Student: The target is an Immunity protein 52 domain-containing protein from Archangiaceae: MTTPVLVNVLKAMVLAWDPVFGVVASDELRWALRPERDPRGFAGWLTYVARARGDVPPLPPPVRAEQVEDKGSVMVLAPERLSASNPEHLALGRRVQEALDAKGLLRPVLS

The starting binder is a nanobody: QVQLQESGGGLVQAGGSLRLSCAASERTSSIYAMGWFRQAPGREREFLAQIRWSDGSTYYAESVKDRTTISRDNAKNTVYLEMNNLNADDTGIYFCAALIARRGPFYFARDYWGQGTQVTVSS

This is the structural model for those sequences.
């Protein structure tokens, strides 16, 4: 499944279920970026945040953001799948996560 | 798909206490957190407290933390709110909310809200 196809599948699921947050990441990447005990959300290869949570800040290259109708934004962190074994992928994921955390976009969802 | 039912609202005397409960309409292992909000007439909805389902950890709004307790009955998918030393500013509609998370190749989370229960504090 190519990256553009996966993004379209993610958008379809957003439209069908109307989530406040979504992410595509391997288990290893998730664990590396945000320990299980941390209640905040995490940034993944594909990251969705609903409009109601706030505006997505400027993000570093190669990150792209795409709108899902009036629901929110899907962030595509890189054209290739992120891997926890790749130090550049981890550094990118952490940088994006920090930017989203600074805007409160990854706050525990009910607070 | 998930319905929340609040109970325990009504008329309370100033200086008194409230105890609200909120049950999810179906048992689900996908509850990530539940919590409480309130809304006074003409004001924005205000966060009060939440509890994470996996470990019972709690988070409170600073304005109410000294007199508020959130608790849960995990087996019943039910969350409770106790608030003491009520005053007129506590009058409003109290809402229960739940965060439901779905794990899989796509991890998604969605909130669900109850209809609200009126609490009125009289002097």
């Amino acid at each position: 499944m190519t990256t553009p196809v996966l993004v379209n599948v993610l958008k379809a699921m957003v439209l069908a279920w109307d989530p406040v947050f979504g992410v595509v990441a391997s288990d290893e990447l998730r664990w590396a970026l945000r320990p299980e005990r941390d209640p905040r959300g995490f940034a993944g290869w594909l990251t969705y945040v609903a409009r109601a949570r706030g505006d997505v800040p400027p993000l570093p290259p190669p990150v792209r953001a795409e709108q899902v109708e009036d629901k929110g934004s899907v962030m595509v962190l890189a054209p290739e799948r992120l891997s926890a074994s790749n130090p550049e992928h981890l550094a990118l994921g952490r940088r994006v996560q920090e930017a989203l955390d600074a805007k409160g976009l990854l706050r525990p969802v009910l607070s | 798909q998930v319905q929340l039912q609040e109970s325990g609202g009504g008329l309370v005397q100033a200086g008194g206490s409230l105890r609200l409960s909120c049950a999810a309409s179906e048992r689900t292992s996908s509850i990530y957190a539940m919590g409480w909000f309130r809304q006074a007439p003409g004001r924005e909805r205000e966060f009060l407290a939440q509890i994470r389902w996996s470990d019972g950890s709690t988070y409170y709004a600073e304005s109410v933390k000294d007199r508020t307790t959130i608790s849960r009955d995990n087996a019943k998918n039910t969350v409770y709110l106790e608030m003491n030393n009520l005053n007129a500013d506590d009058t409003g509609i109290y809402f229960c909310a739940a965060l439901i998370a779905r794990r899989g190749p796509f991890y998604f989370a969605r909130d669900y809200w109850g209809q609200g229960t009126q609490v009125t504090v009289s002097s």

Where do they meet?

Tutor: The binder's CDR3 loop runs along target strand residues V20 to V24 and reaches a helical face bearing L6, V9, L10, M13 and W17. Target loops around P39 and L110 also take part. Numbering is sequential along each chain and follows no antibody scheme. All structures and outcomes here are computed rather than measured.

Student: Call the best design so far the template. Binder F108 rests against target M13, V14, W17, P19 and G22, while D111 grazes target V20 and L110. How would F108I with D111F change engagement?

Tutor: It weakens predicted engagement, and no reliable pose emerges. Isoleucine's early branch may fit poorly, but either replacement could be responsible.

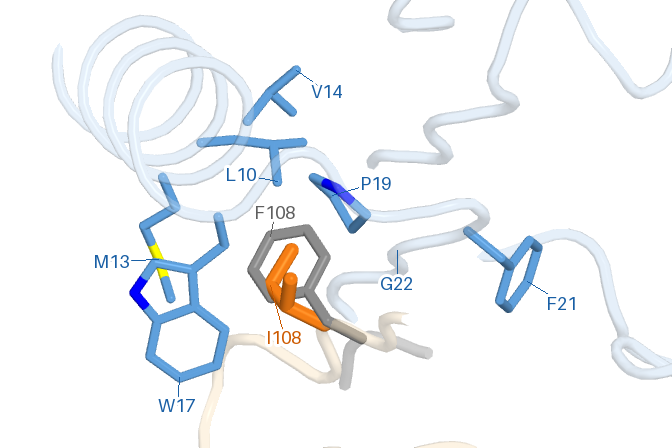
F108I near target M13, W17 and P19, with the old side chain gray, the new one orange and target residues blue. Each close-up shows one of several predicted models, with close polar atoms joined by dashes; the text counts only contacts that most of the models share.

Student: Does F108L alone, in that same pocket, bind more tightly or more loosely?

Tutor: More tightly, by prediction, so it becomes the template. Leucine keeps target M13, W17 and P19 while giving up V14 and G22. A smaller, flexible hydrophobic group may settle there more easily than a ring.

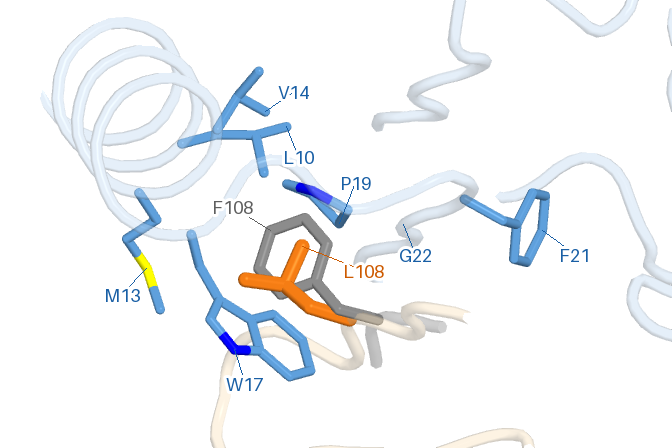
F108L beside target M13, V14, W17, P19 and G22.

Student: Binder I100 leans on target W17, and P105 skims target V24. What happens with I100A and P105G?

Tutor: Predicted binding improves, and both carry forward. The contacts stay the same, so they don't explain it. Glycine might let the loop relax, but its effect isn't isolated.

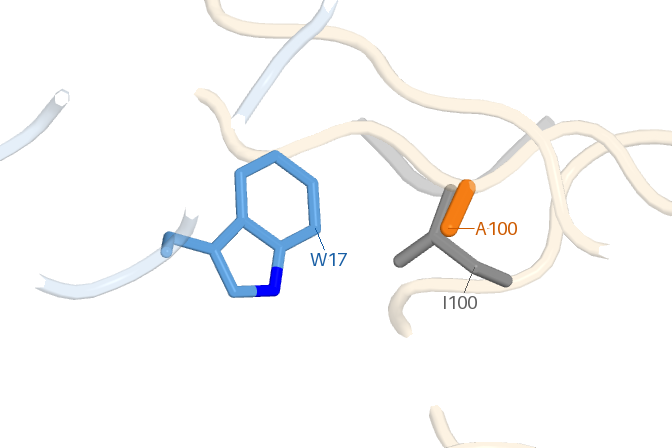
I100A beside target W17.

Student: Binder L108 sits against target M13, W17 and P19, and D111 now meets target V109. Is L108V with D111E expected to keep, gain or lose binding?

Tutor: It is expected to lose a great deal, so the template stays. The mutant has no dependable pose. Valine branches near the backbone as isoleucine does, hinting that this shape suits 108 poorly, though both mutants also alter 111.

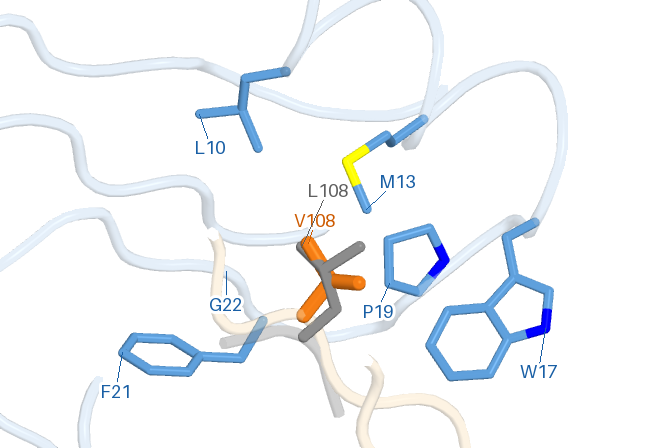
L108V among target M13, W17 and P19.

Student: Binder A109 makes backbone hydrogen bonds with target V20 and F21. Binder R110 lies against target W17 and P19 and bonds to W17's backbone. How would A109D with R110Y change engagement?

Tutor: It sharply weakens modelled engagement, leaving the pose uncertain. Aspartate may bring an unpaired charge to a nonpolar strand, while tyrosine may not reproduce arginine's hydrogen bond.

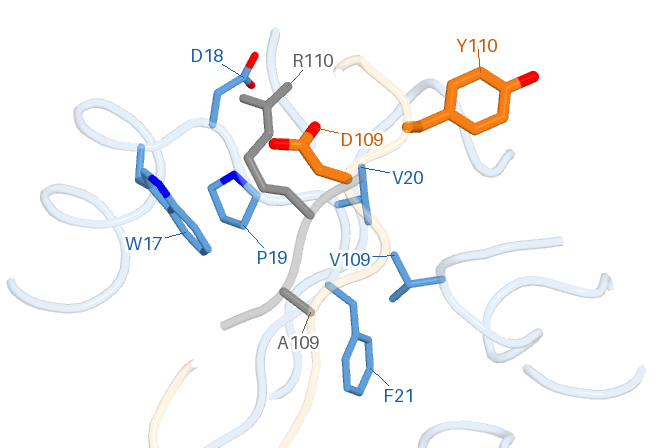
R110Y and A109D laid onto the template's pose, near target W17, P19, V20 and F21.

Student: Binder F106 nestles among target L6, V9, L10, M13 and V24. Binder Y107 contacts target F21 and V23, pairing with V23's backbone. Is F106N with Y107A tighter or looser?

Tutor: Far looser, the prediction says. N106 only brushes target M13, and A107 retains just the backbone bond. Binder R110 also loses its bond to target W17, and new contacts with the target's loops don't compensate. Removing two rings probably sacrifices too much hydrophobic burial.

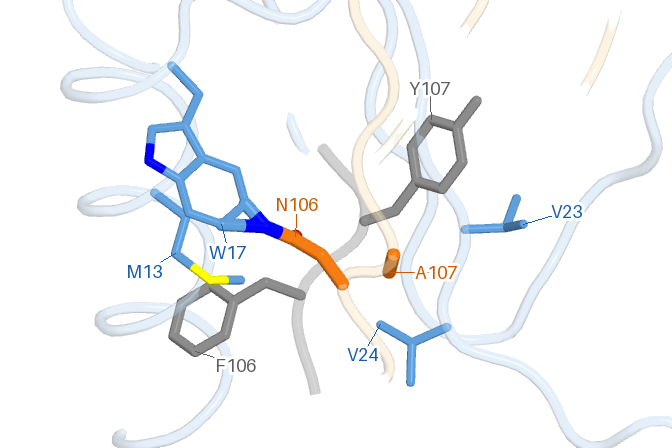
F106N and Y107A near target M13, V23 and V24, with the old binder laid onto the new pose.

Student: Binder D111 touches target V109, and Y112 just reaches target W17. What happens with D111H and Y112F?

Tutor: Predicted binding deteriorates greatly. H111 meets target V20 and L110 and bonds to V109's backbone, while F112 has no lasting contact. Those contacts don't explain so large a loss, though the missing charge or hydroxyl may matter.

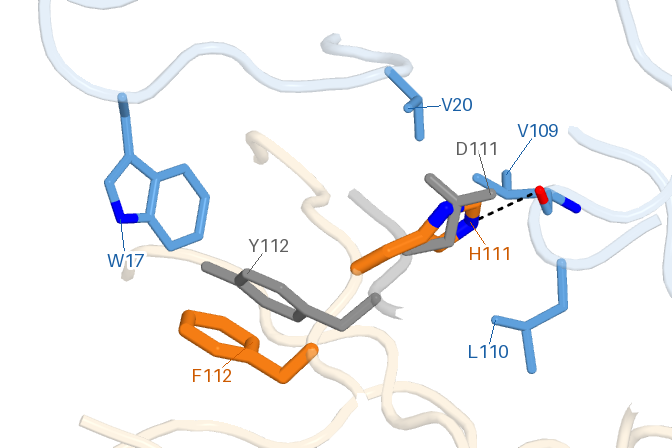
D111H and Y112F with target W17, V20, V109 and L110.

Student: Binder Y107 covers target F21 and V23, and A109 pairs with the backbone of target V20 and F21. Should Y107F with A109L keep, gain or lose binding?

Tutor: It is predicted to gain, and becomes the template. The backbone bonds survive, F107 leaves target F21, and L109 reaches target V109. Binder F47 and Q50 also meet target L110, and R52 bonds to target E36's backbone. Greater hydrophobicity along the strand may help, but neither replacement can take sole credit.

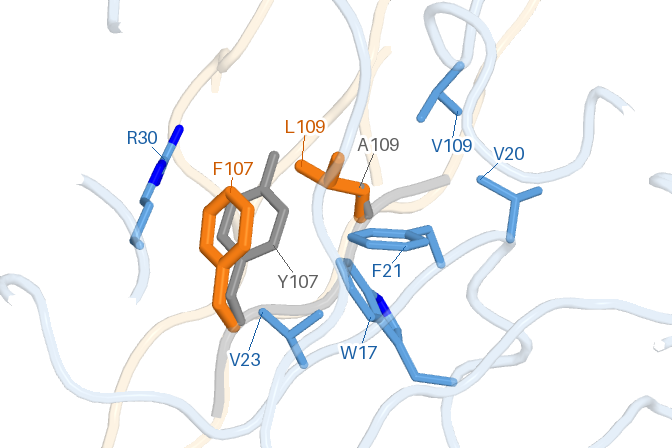
A109L and Y107F along target V20, F21, V23 and V109.

Student: Binder L99 rests on target V109 and L110, and A100 on target W17. How would L99I with A100I change engagement?

Tutor: It leaves computed engagement about unchanged, so the template stays. Both positions keep their partners, suggesting some tolerance for different nonpolar shapes.

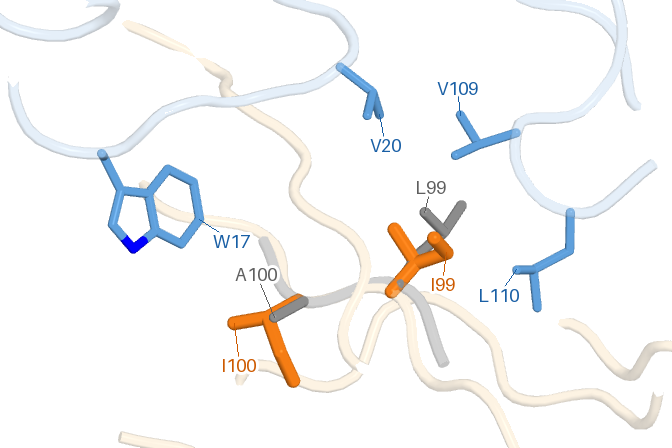
L99I and A100I beside target W17, V109 and L110.

Student: Binder R52 bonds to target E36's backbone but lies near the like-charged target R30. Binder F107 contacts and pairs with target V23. Is R52D with F107Y tighter or looser?

Tutor: Much looser in the prediction, with no trustworthy pose. Aspartate might relieve repulsion, but it is short, cannot donate arginine's hydrogen bonds and would face the acidic target E36 and D38. The returning hydroxyl at 107 may also contribute.

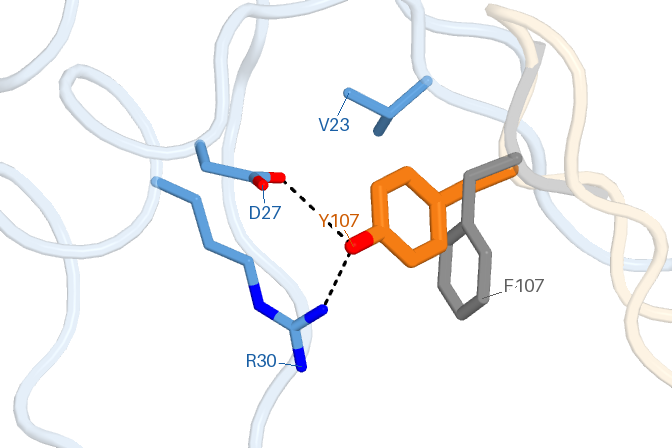
F107Y near target V23, D27 and R30.

Student: Binder D111 now only grazes target V20. What happens with D111N?

Tutor: Predicted binding stays about level, and the template keeps aspartate. N111 lightly brushes target V20 and L110. The negative charge seems dispensable when size and shape are preserved.

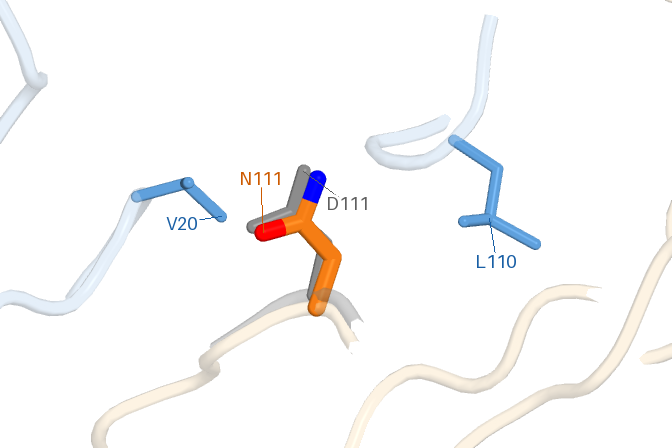
D111N beside target V20 and L110.

Student: Binder Y59, in CDR2, lies against target P39 and P108, and A100 against target W17. Is Y59D with A100I expected to keep, gain or lose binding?

Tutor: It is expected to gain, and both enter the template. D59 scarcely reaches target P39, the restored I100 stays on target W17, and binder Y112 gains a hydrogen bond to that tryptophan. The bond may outweigh the lost ring contacts. A100I brings no gain alongside L99I, but that doesn't isolate Y59D as the cause.

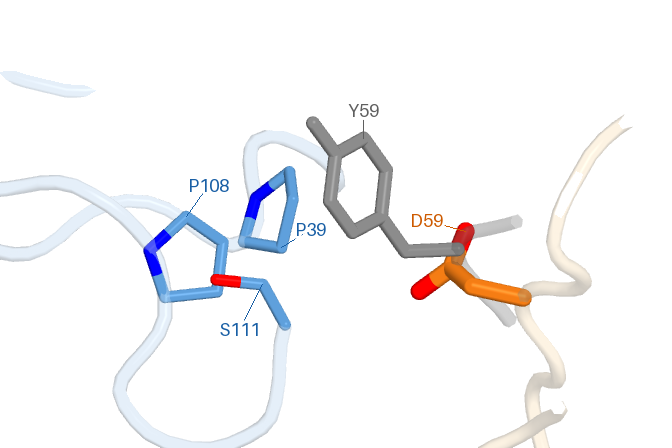
Y59D near target P39, P108 and S111.

Student: Binder R110 lies along target W17 and bonds to its backbone. How would R110M change engagement?

Tutor: It greatly weakens predicted engagement. The pose shifts, M110 meets target M13, P19 and G22, and binder I100 and R102 leave target W17. Methionine's side chain cannot donate a hydrogen bond, so arginine probably helps hold the loop in register.

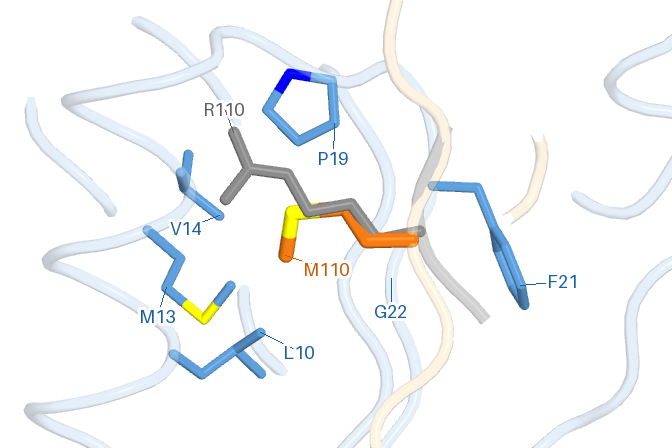
R110M near target M13, P19 and G22, with the old binder laid onto the new pose.

Student: Binder F106 still occupies the pocket of target L6, V9, L10, M13 and V24. Is F106W tighter or looser?

Tutor: Far looser, as modelled, and no convincing pose appears. Tryptophan is aromatic too, but its double ring is probably too large for this pocket.

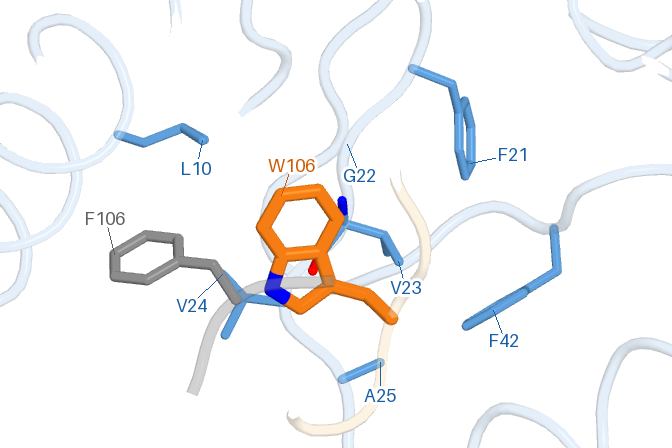
F106W laid onto the template's pose, near target L10, V23 and V24.

Student: With binder F106 in that pocket and R52 bonded to target E36's backbone, what happens with R52S and F106Y?

Tutor: Computed binding deteriorates severely, without a reliable pose. Tyrosine may bury a hydroxyl among nonpolar side chains, and serine is probably too short to reach target E36. Their effects can't be separated.

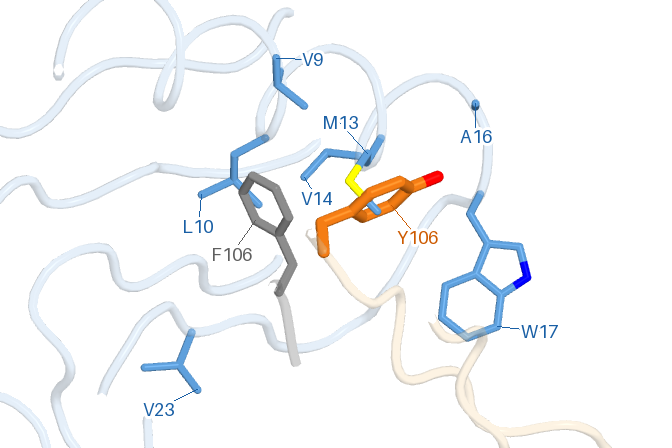
F106Y laid onto the template's pose, near target V9, L10 and M13.

Student: Binder F107 contacts and pairs with target V23, and L109 pairs with target V20 and F21. Should F107Y with L109A keep, gain or lose binding?

Tutor: It is predicted to lose heavily. The backbone bonds persist and Y107 regains target F21, but binder I100 and Y112 lose their hold on target W17. This reversal supports the earlier gain from the pair, and suggests these side chains help position the rest of the loop.

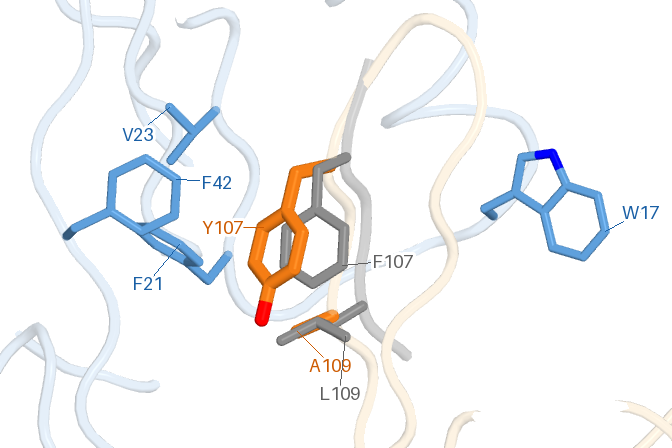
L109A and F107Y with target W17, F21 and V23.

Student: Binder A97 skims target L110, and L108 presses against target M13 and W17. How would A97G with L108R change engagement?

Tutor: It weakens predicted engagement drastically, and the pose is unresolved. Arginine probably puts a long, charged group into a hydrophobic pocket, while glycine may loosen the loop's base.

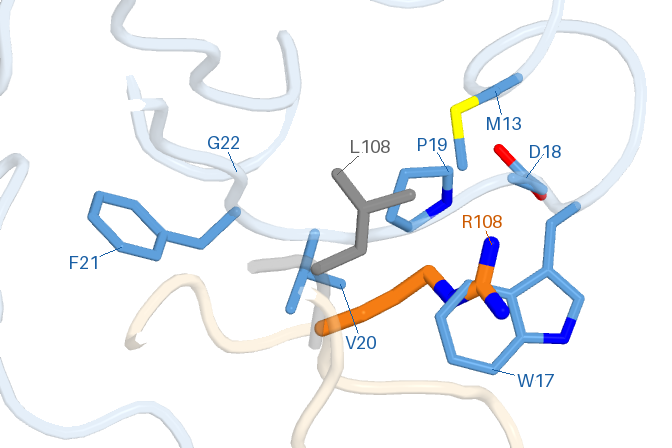
L108R laid onto the template's pose, near target M13, W17 and P19.

Student: Binder R52 bonds to target E36's backbone. Is R52F alone tighter or looser?

Tutor: Looser, by prediction, so the template stays. F52 settles against target P39 and P108, and binder Y32 bonds to P39's backbone. These contacts apparently don't make up for arginine's hydrogen bond.

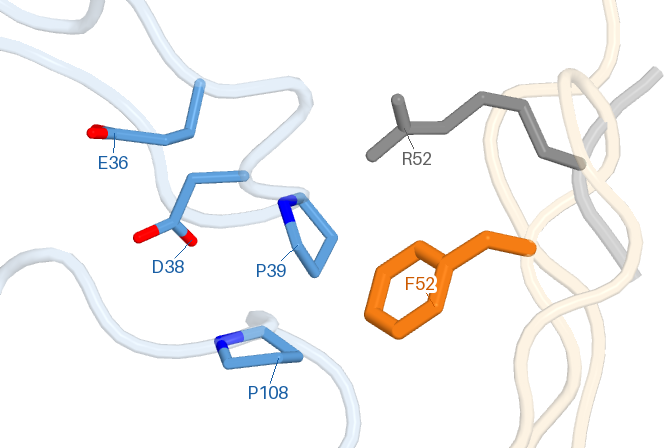
R52F among target E36, D38, P39 and P108.

Student: Which design comes out best overall?

Tutor: The one carrying Y59D, P105G, Y107F, F108L and A109L, with position 100 back at isoleucine. It is predicted to bind far better than the start, with a confidently modelled interface.

Its sequence is: QVQLQESGGGLVQAGGSLRLSCAASERTSSIYAMGWFRQAPGREREFLAQIRWSDGSTDYAESVKDRTTISRDNAKNTVYLEMNNLNADDTGIYFCAALIARRGGFFLLRDYWGQGTQVTVSS

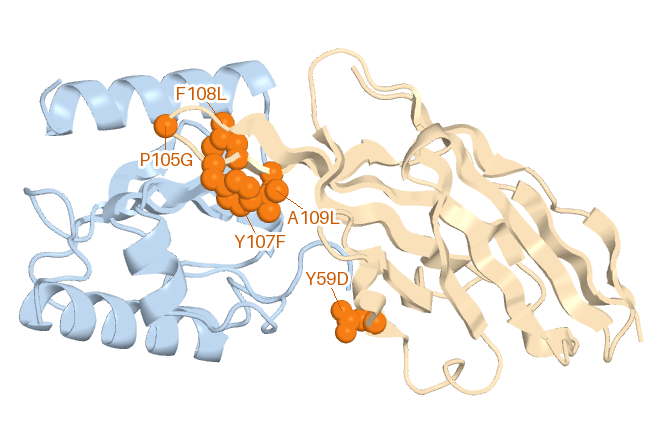
The final complex, with the target pale blue, the binder pale orange and side chains that differ from the start as orange spheres.

Student: What does this target want from a binder?

Tutor: The predictions favor a CDR3 whose backbone at 107 and 109 pairs with target V20, F21 and V23, with closely fitting hydrophobic side chains around it. That means phenylalanine at 106 against the helix, leucine at 108 against target M13 and W17, and F107 together with L109.

They also favor surrounding target W17 with binder I100, R102, R110 and Y112, with the clearest evidence for arginine at 110. At the edges, binder R52 reaches target E36's backbone, while binder F37, F47, Q50 and L99 gather around target L110. Binder positions 99 and 100 appear to allow some nonpolar variation, and 111 accepts asparagine.

They disfavor enlarging 106, or trading the arginines at 52 and 110 for hydrophobic groups. Less certainly, because the evidence comes from paired replacements, they disfavor polar groups at 106, early branching or charge at 108, an acid at 109 and larger residues at 111. Extra contacts alone don't ensure better predicted binding, so favor replacements that preserve the fit and hydrogen bonds of this core.